Nanobody design against a coiled coil domain-containing protein from Pseudomonadota

Target sequence: MADLEHYKAKLNAQLDEWKADLDKMRAKADSKSADARKEMNESIEALESKLAQGRSKLEELRGASTEAFESMRAGANNAWDSIKEAFDKAKSKF

Starting nanobody, numbered sequentially along the chain: QVQLQESGGGLVQAGGSLRLSCAASGSISSNYSMGWYRQAPGKQRELVAVIYGRGTWYADSVKGRFTISRDNAKNTVYLQMDSLRPEDTAVYYCNATKGLGDIRYYWGQGTQVTVSS

Modelled complex:
Amino acid sequence: MADLEHYKAKLNAQLDEWKADLDKMRAKADSKSADARKEMNESIEALESKLAQGRSKLEELRGASTEAFESMRAGANNAWDSIKEAFDKAKSKF
Amino acid sequence: QVQLQESGGGLVQAGGSLRLSCAASGSISSNYSMGWYRQAPGKQRELVAVIYGRGTWYADSVKGRFTISRDNAKNTVYLQMDSLRPEDTAVYYCNATKGLGDIRYYWGQGTQVTVSS
């Protein structure tokens, strides 16, 4: 079966990467005029919401027993896929 | 199929540094999560660091002292261990798993790290 601690650690590592990517996106948006950055800010808000969802899901996993973890894995995988898709779609605007 | 080989272990005095290497004999894409575990005598194996894509995670006991990194061109993952303490004495194992869905873990043979006071 999957190693629970490694699974949680790789979810954390992926959130770490996305937070760094979002920080870079914020920096690029801040360097633009107000008109140029409106669409960028809308994308940033959407990505912040996705990261908040990821952090909430990870907190659920931290509270879960080993038996509950297996039933929660599909939901966590789906949440992470959704976050990845959102970041992939946003890259072209930055 | 991935085979992993650790190296770089040895004897070092407290406060010293070591760099562990984990060479992979299969293609390791960015979709592999690479981790370092350690197991001290009589203790359960514990996860100390993970790298997945460009992101990292560290156990609290090593945060700020250990750094995991990856060189994809060499198919190698490193663990830089600084400010070593006697309690870091353990066999260190590298492992790998692909993505979020795969439950298969590939393991190395381990390399001994001994930190003397």

All structures and binding effects described here are computed predictions, not measurements.

1. The first design puts serine in place of Arg54 and alanine in place of Gly55, both in the binder's CDR2. Arg54 forms salt bridges with target Glu17 and Asp21, though it also lies near the like-charged Lys24. Gly55 grazes target Ala13, Asp16 and Glu17. Predicted binding is greatly reduced, and no reliable pose emerges. Removing a positive charge from this acidic patch is a plausible cause, but the alanine may contribute too.

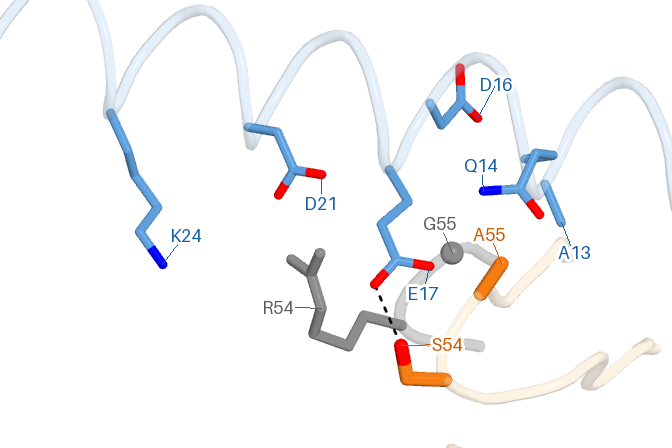
Serine for Arg54 and alanine for Gly55 near target Asp16, Glu17, Asp21 and Lys24, with old side chains gray, new ones orange and target residues blue. The close-ups each come from a single predicted structure, whose polar contacts are dashed; a bond that most other predictions lack is treated as absent in the text.

2. Aspartate goes in place of Arg54, the partner of target Glu17 and Asp21, and tryptophan in place of CDR3 Asn95, which hydrogen-bonds to target His6. The modelled interface deteriorates sharply, leaving the binder's position uncertain. Aspartate would face carboxylates that repel it, and tryptophan may be too bulky beside His6. Either could be responsible.

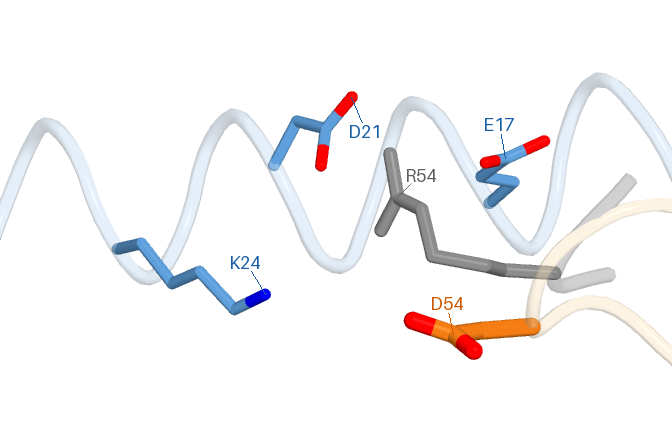
Aspartate in place of Arg54, with target Glu17, Asp21 and Lys24.

3. This design has aspartate in place of Trp57 and isoleucine in place of Leu100. Trp57, in CDR2, rests on target Ala9 and Asn12. Leu100, in CDR3, packs against target Tyr7, Lys10, Leu11 and Trp80, and its backbone hydrogen-bonds to Arg73. The pair is expected to reduce affinity severely, and no dependable complex is obtained. Aspartate cannot supply the indole's broad packing surface, while isoleucine branches closer to the backbone and may fit leucine's site poorly.

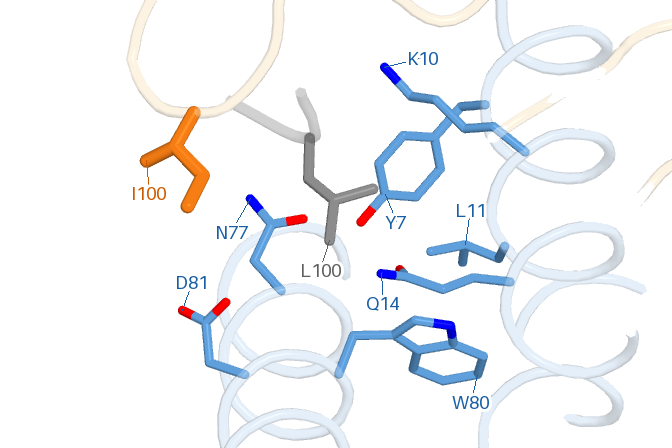
Isoleucine in place of Leu100, laid onto the earlier design's pose near target Tyr7, Lys10, Leu11 and Trp80.

4. Proline is tried in place of CDR1 Ser33, with arginine in place of CDR3 Thr97. Ser33 hydrogen-bonds to target His6 and leans on Lys10, while Thr97 only brushes those residues. Together the mutations are expected to hurt binding badly, and the pose becomes unreliable. Proline removes a hydroxyl and constrains the backbone, and arginine brings a long, positive side chain close to Lys10. Their effects cannot be separated.

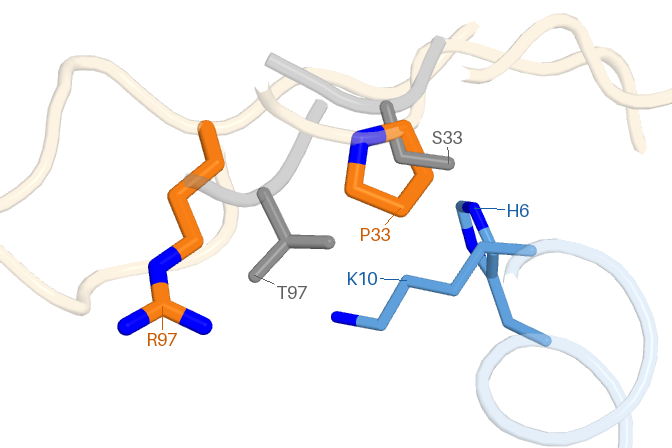
Proline for Ser33 and arginine for Thr97, laid onto the earlier design's pose beside target His6 and Lys10.

5. Next come leucine in place of Gly55, which lightly touches target Ala13, Asp16 and Glu17, and histidine in place of Leu100, which packs among target Tyr7, Lys10, Leu11 and Trp80. Predicted binding is much reduced, with no convincing placement of the binder. The CDR2 turn may need glycine's small size or flexibility, and a polar imidazole may suit the largely hydrophobic site less well than leucine.

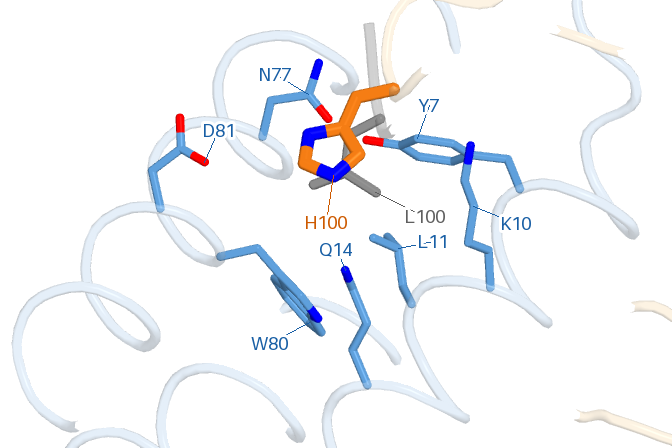
Histidine in place of Leu100 among target Tyr7, Lys10, Leu11 and Trp80.

6. A single mutation puts phenylalanine in place of Tyr105, a CDR3 residue lying against target Asp3 and His6. This is expected to reduce affinity. The ring still meets His6 but no longer Asp3, and binder Leu100 loses its backbone hydrogen bond to target Arg73. The hydroxyl probably helps reach Asp3 and position the loop in this version of the binder.

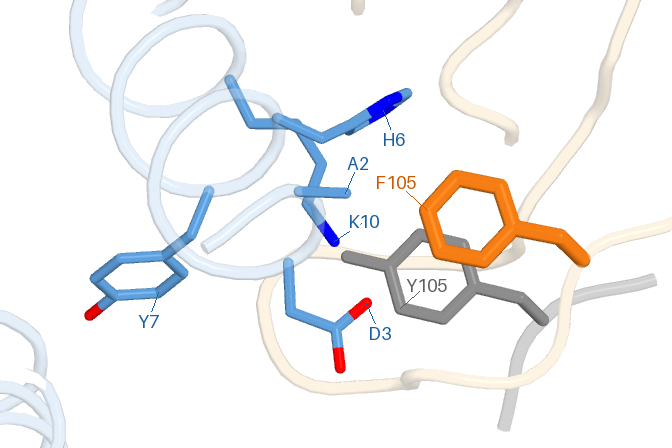
Phenylalanine in place of Tyr105, near target Asp3 and His6.

7. Aspartate in place of Trp57 is now paired with serine in place of CDR3 Gly101. The tryptophan covers target Ala9 and Asn12, and the glycine just reaches target Arg73 and Asn77. The modelled interface deteriorates so far that no trustworthy pose remains. Both designs with Asp57 fare this way, which casts suspicion on the lost aromatic packing, although each has a second mutation. The starting nanobody is still the best design so far.

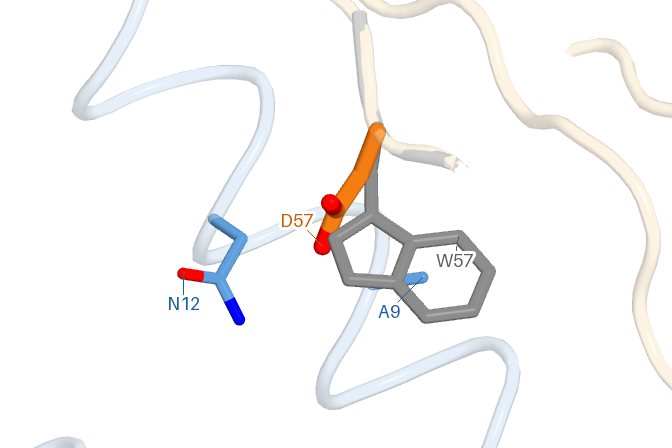
Aspartate in place of Trp57, laid onto the earlier design's pose by target Ala9 and Asn12.

8. This design has alanine in place of Gly35, a CDR1 residue in marginal contact with target His6. Predicted binding is improved, and Ala35 is carried forward. The alanine itself hardly touches His6, but its neighbours rearrange. Framework Tyr37 now packs against His6 and hydrogen-bonds to it, while binder Ser33 loses its hydrogen bond to His6, Val50 its packing there, and Leu47 its contact with target Glu5. The added methyl seems to act indirectly, settling the histidine against the tyrosine.

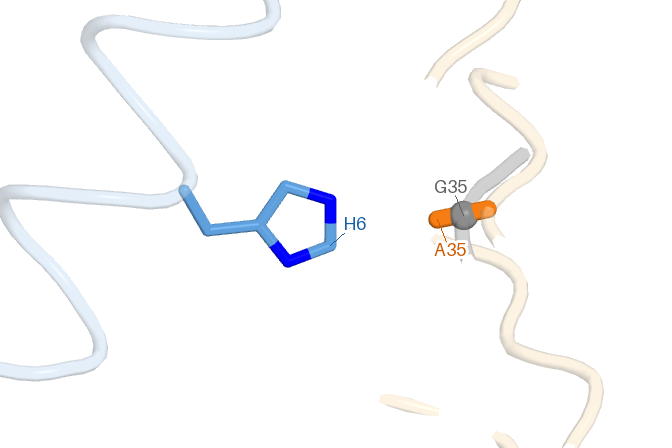
Alanine in place of Gly35, beside target His6.

9. On the Ala35 design, leucine goes in place of Gly55 and isoleucine in place of Thr97. Gly55 skims target Ala13, Asp16 and Glu17, and Thr97 now hydrogen-bonds to target Lys10. The combination is expected to hurt binding heavily, and it yields no credible pose. Isoleucine has no hydroxyl to offer the lysine, and leucine may crowd the CDR2 turn against the target helix, but neither is tested alone.

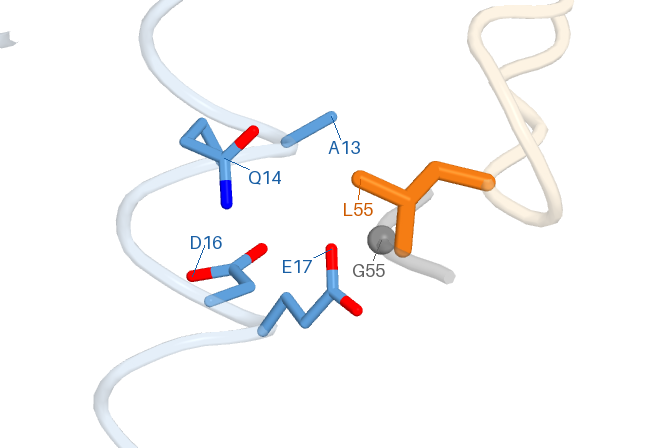
Leucine in place of Gly55, near target Ala13, Gln14, Asp16 and Glu17.

10. Serine is placed in CDR3 in place of Tyr105, whose ring packs on target His6. Relative to the best design so far, predicted binding is reduced. Ser105 makes no lasting contact, binder Tyr37 stops packing on His6, and Val50 leaves target Lys10. New contacts from binder Ser33 and Thr97 to His6, and from Leu100 to target Tyr7, do not compensate. A hydroxyl without the ring apparently leaves His6 poorly enclosed.

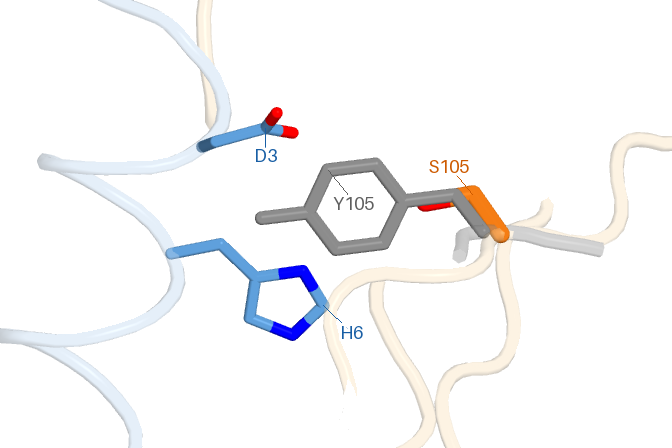
Serine in place of Tyr105, with target Asp3 and His6.

11. Here aspartate stands in place of Arg54 and asparagine in place of CDR3 Gly99. Arg54 pairs with target Glu17 and Asp21, and the Gly99 backbone hydrogen-bonds to target Lys10. A large loss of affinity is expected, and the complex cannot be modelled with confidence. Charge repulsion at position 54 is again a likely factor, though a side chain at 99 could also disturb the backbone that receives Lys10.

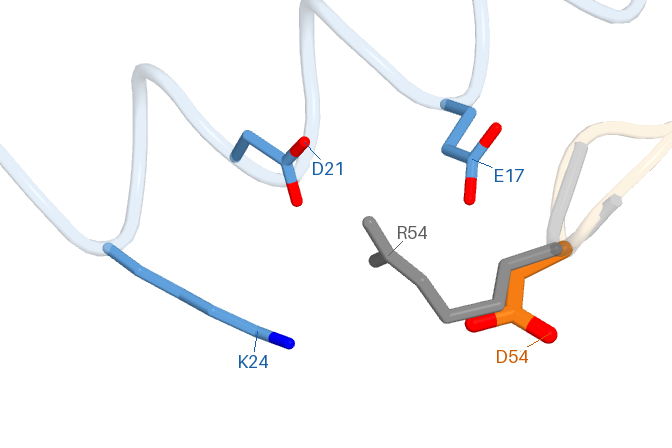
Aspartate in place of Arg54, shown with target Glu17, Asp21 and Lys24.

12. Two CDR3 mutations come together, serine in place of Thr97 and tyrosine in place of Gly101. Thr97 hydrogen-bonds to target Lys10, and the Gly101 backbone to target Arg73. The modelled interface improves, making this the best design so far. Ser97 keeps the bond to Lys10, which also gains backbone hydrogen bonds from binder Leu100 and Asp102 while losing contact with Tyr52. Tyr101 packs against target Leu11, Asn77, Trp80 and Asp81, and hydrogen-bonds to Asp81 and the Asn77 backbone. The gain could come from this wider reach, from a closer fit around Lys10, or from both.

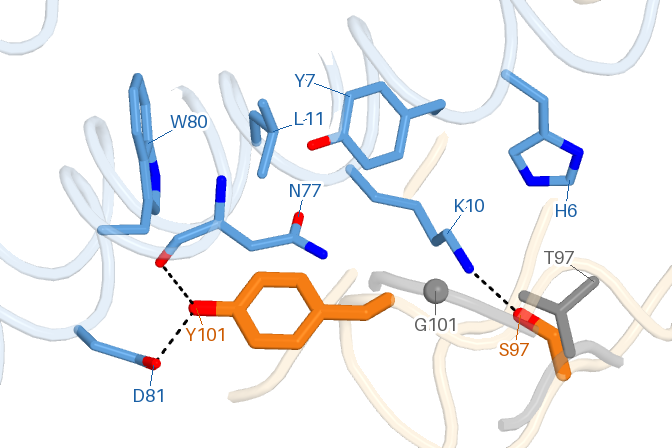
Serine for Thr97 and tyrosine for Gly101, with target Lys10, Leu11, Asn77, Trp80 and Asp81.

13. Isoleucine goes in place of CDR2 Tyr52, which packs on target Gln14. Predicted binding is essentially unchanged, and the mutation is not adopted here. Ile52 touches target Lys10, Ala13 and Gln14, and binder Arg54 gains packing on target Ala20, but binder Tyr101 slips off target Trp80. The gains and the loss may cancel, and an aromatic ring seems unnecessary at 52.

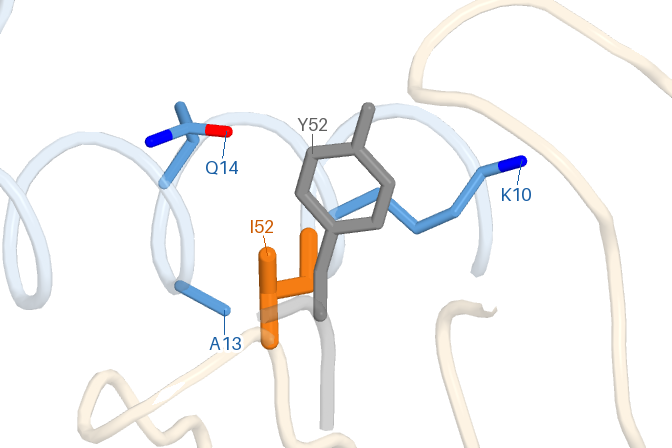
Isoleucine in place of Tyr52, beside target Lys10, Ala13 and Gln14.

14. Glycine returns in place of Ala35, which only grazes target His6. The reversal is expected to reduce affinity substantially. Binder Tyr37 loses both its packing and its hydrogen bond with His6, and the original contacts of Ser33, Leu47 and Val50 reappear. This mirrors design 8 and supports the inference that the methyl group organises the His6 site. Ala35 stays.

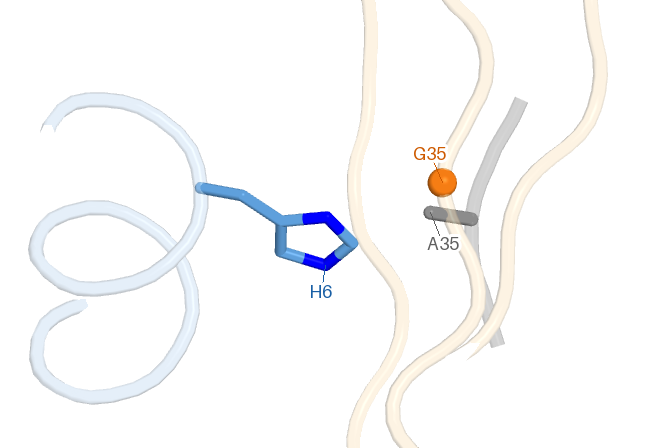
Glycine in place of Ala35, next to target His6.

15. Asparagine is tried in place of Tyr101, which lies across target Leu11, Asn77, Trp80 and Asp81. Predicted binding is about the same, so the best design so far keeps its tyrosine. Asn101 hydrogen-bonds to target Arg73 and Asn77, while binder Leu100 loses its backbone bond to target Lys10 and its packing on Gln14 and Trp80. Polar contacts can apparently stand in for the ring, so the gain in design 12 cannot simply be assigned to aromatic packing.

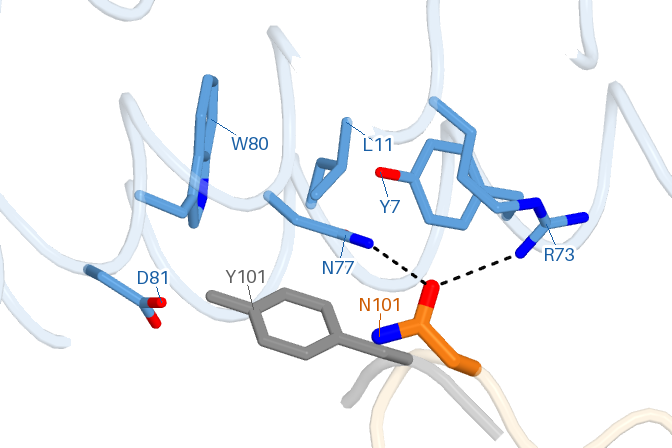
Asparagine in place of Tyr101, near target Arg73, Asn77, Trp80 and Asp81.

16. This design combines isoleucine in place of Tyr52, which contacts target Gln14, with phenylalanine in place of Tyr105, which contacts target His6. The pair is expected neither to help nor to hurt appreciably, and is set aside. Ile52 again spans target Lys10, Ala13 and Gln14, binder Arg54 reaches target Ala20, and Phe105 stays on His6. Phenylalanine may be better tolerated than in design 6 because Tyr105 already lacks its packing on target Asp3.

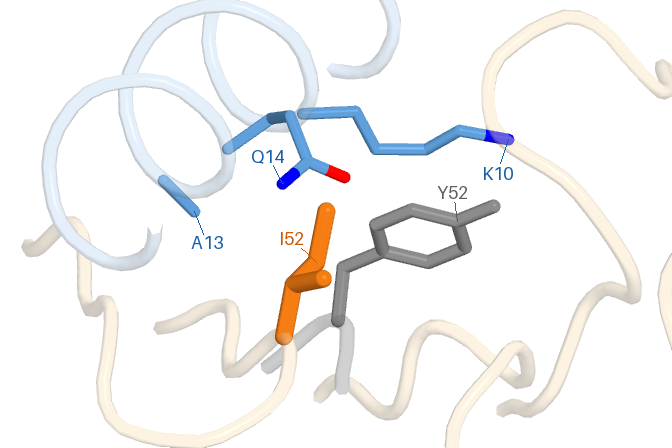
Isoleucine in place of Tyr52, with target Lys10, Ala13 and Gln14.

17. Isoleucine goes in place of both Asn31 and Tyr52. Asn31, in CDR1, has no persistent target contact, and Tyr52 rests on target Gln14. These mutations are expected to enhance affinity, and both are kept. Ile52 packs on target Lys10, Ala13 and Gln14. Binder Tyr32 gains a hydrogen bond to Gln14, Tyr101 gains one to the target Asp81 backbone, and Arg54 packs on target Ala20. Since Ile52 alone made little difference, Ile31 appears to matter, at least in this pairing. It makes no steady contact itself, so any effect is probably indirect, perhaps through neighbouring Tyr32.

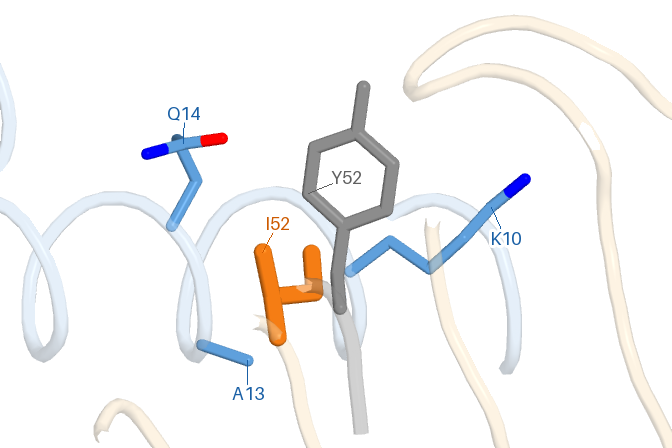
Isoleucine in place of Tyr52, shown against target Lys10, Ala13 and Gln14.

Design 17 is the best overall. It carries Ile31, Ala35, Ile52, Ser97 and Tyr101, its interface is modelled with confidence, and its predicted binding is greatly improved over the start.

Final sequence: QVQLQESGGGLVQAGGSLRLSCAASGSISSIYSMAWYRQAPGKQRELVAVIIGRGTWYADSVKGRFTISRDNAKNTVYLQMDSLRPEDTAVYYCNASKGLYDIRYYWGQGTQVTVSS

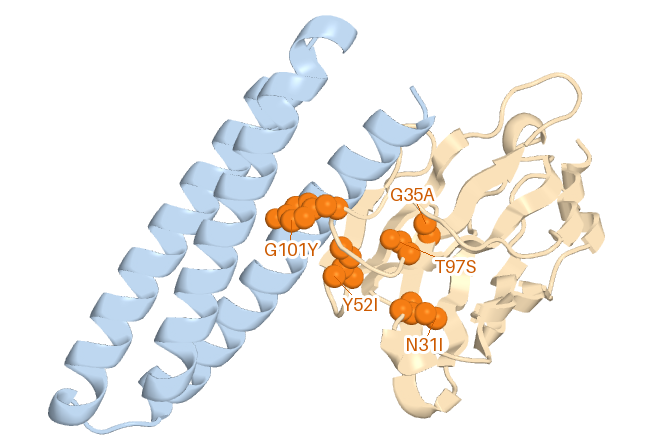
The final complex, with the target pale blue, the binder pale orange and side chains that differ from the start as orange spheres.

The predictions favor a binder that runs along the target helix from His6 to Asp21 and reaches across to Asn77, Trp80 and Asp81. Target His6 is best served by aromatic rings at binder positions 37 and 105, with alanine at 35. Glycine at 35 and serine at 105 each lower predicted binding, and phenylalanine at 105 is tolerated only in a later context. Target Lys10 is held by a small hydroxyl side chain at 97 and by the CDR3 backbone at 99, 100 and 102. Leu100 supplies hydrophobic packing against target Leu11 and Trp80, while position 101 accepts tyrosine or asparagine. Isoleucine at 52 suits the surface around target Ala13 and Gln14, with a predicted gain only when joined by Ile31.

The predictions also favor keeping the positive Arg54 opposite target Glu17 and Asp21, glycine at 55, and the broad ring of Trp57 over target Ala9 and Asn12. They argue against acidic residues at 54 or 57, bulk at 55, 95 or 97, proline at 33, and replacing Gly99 or Leu100. These cautions all come from paired mutations, so the cost of any one of them remains uncertain.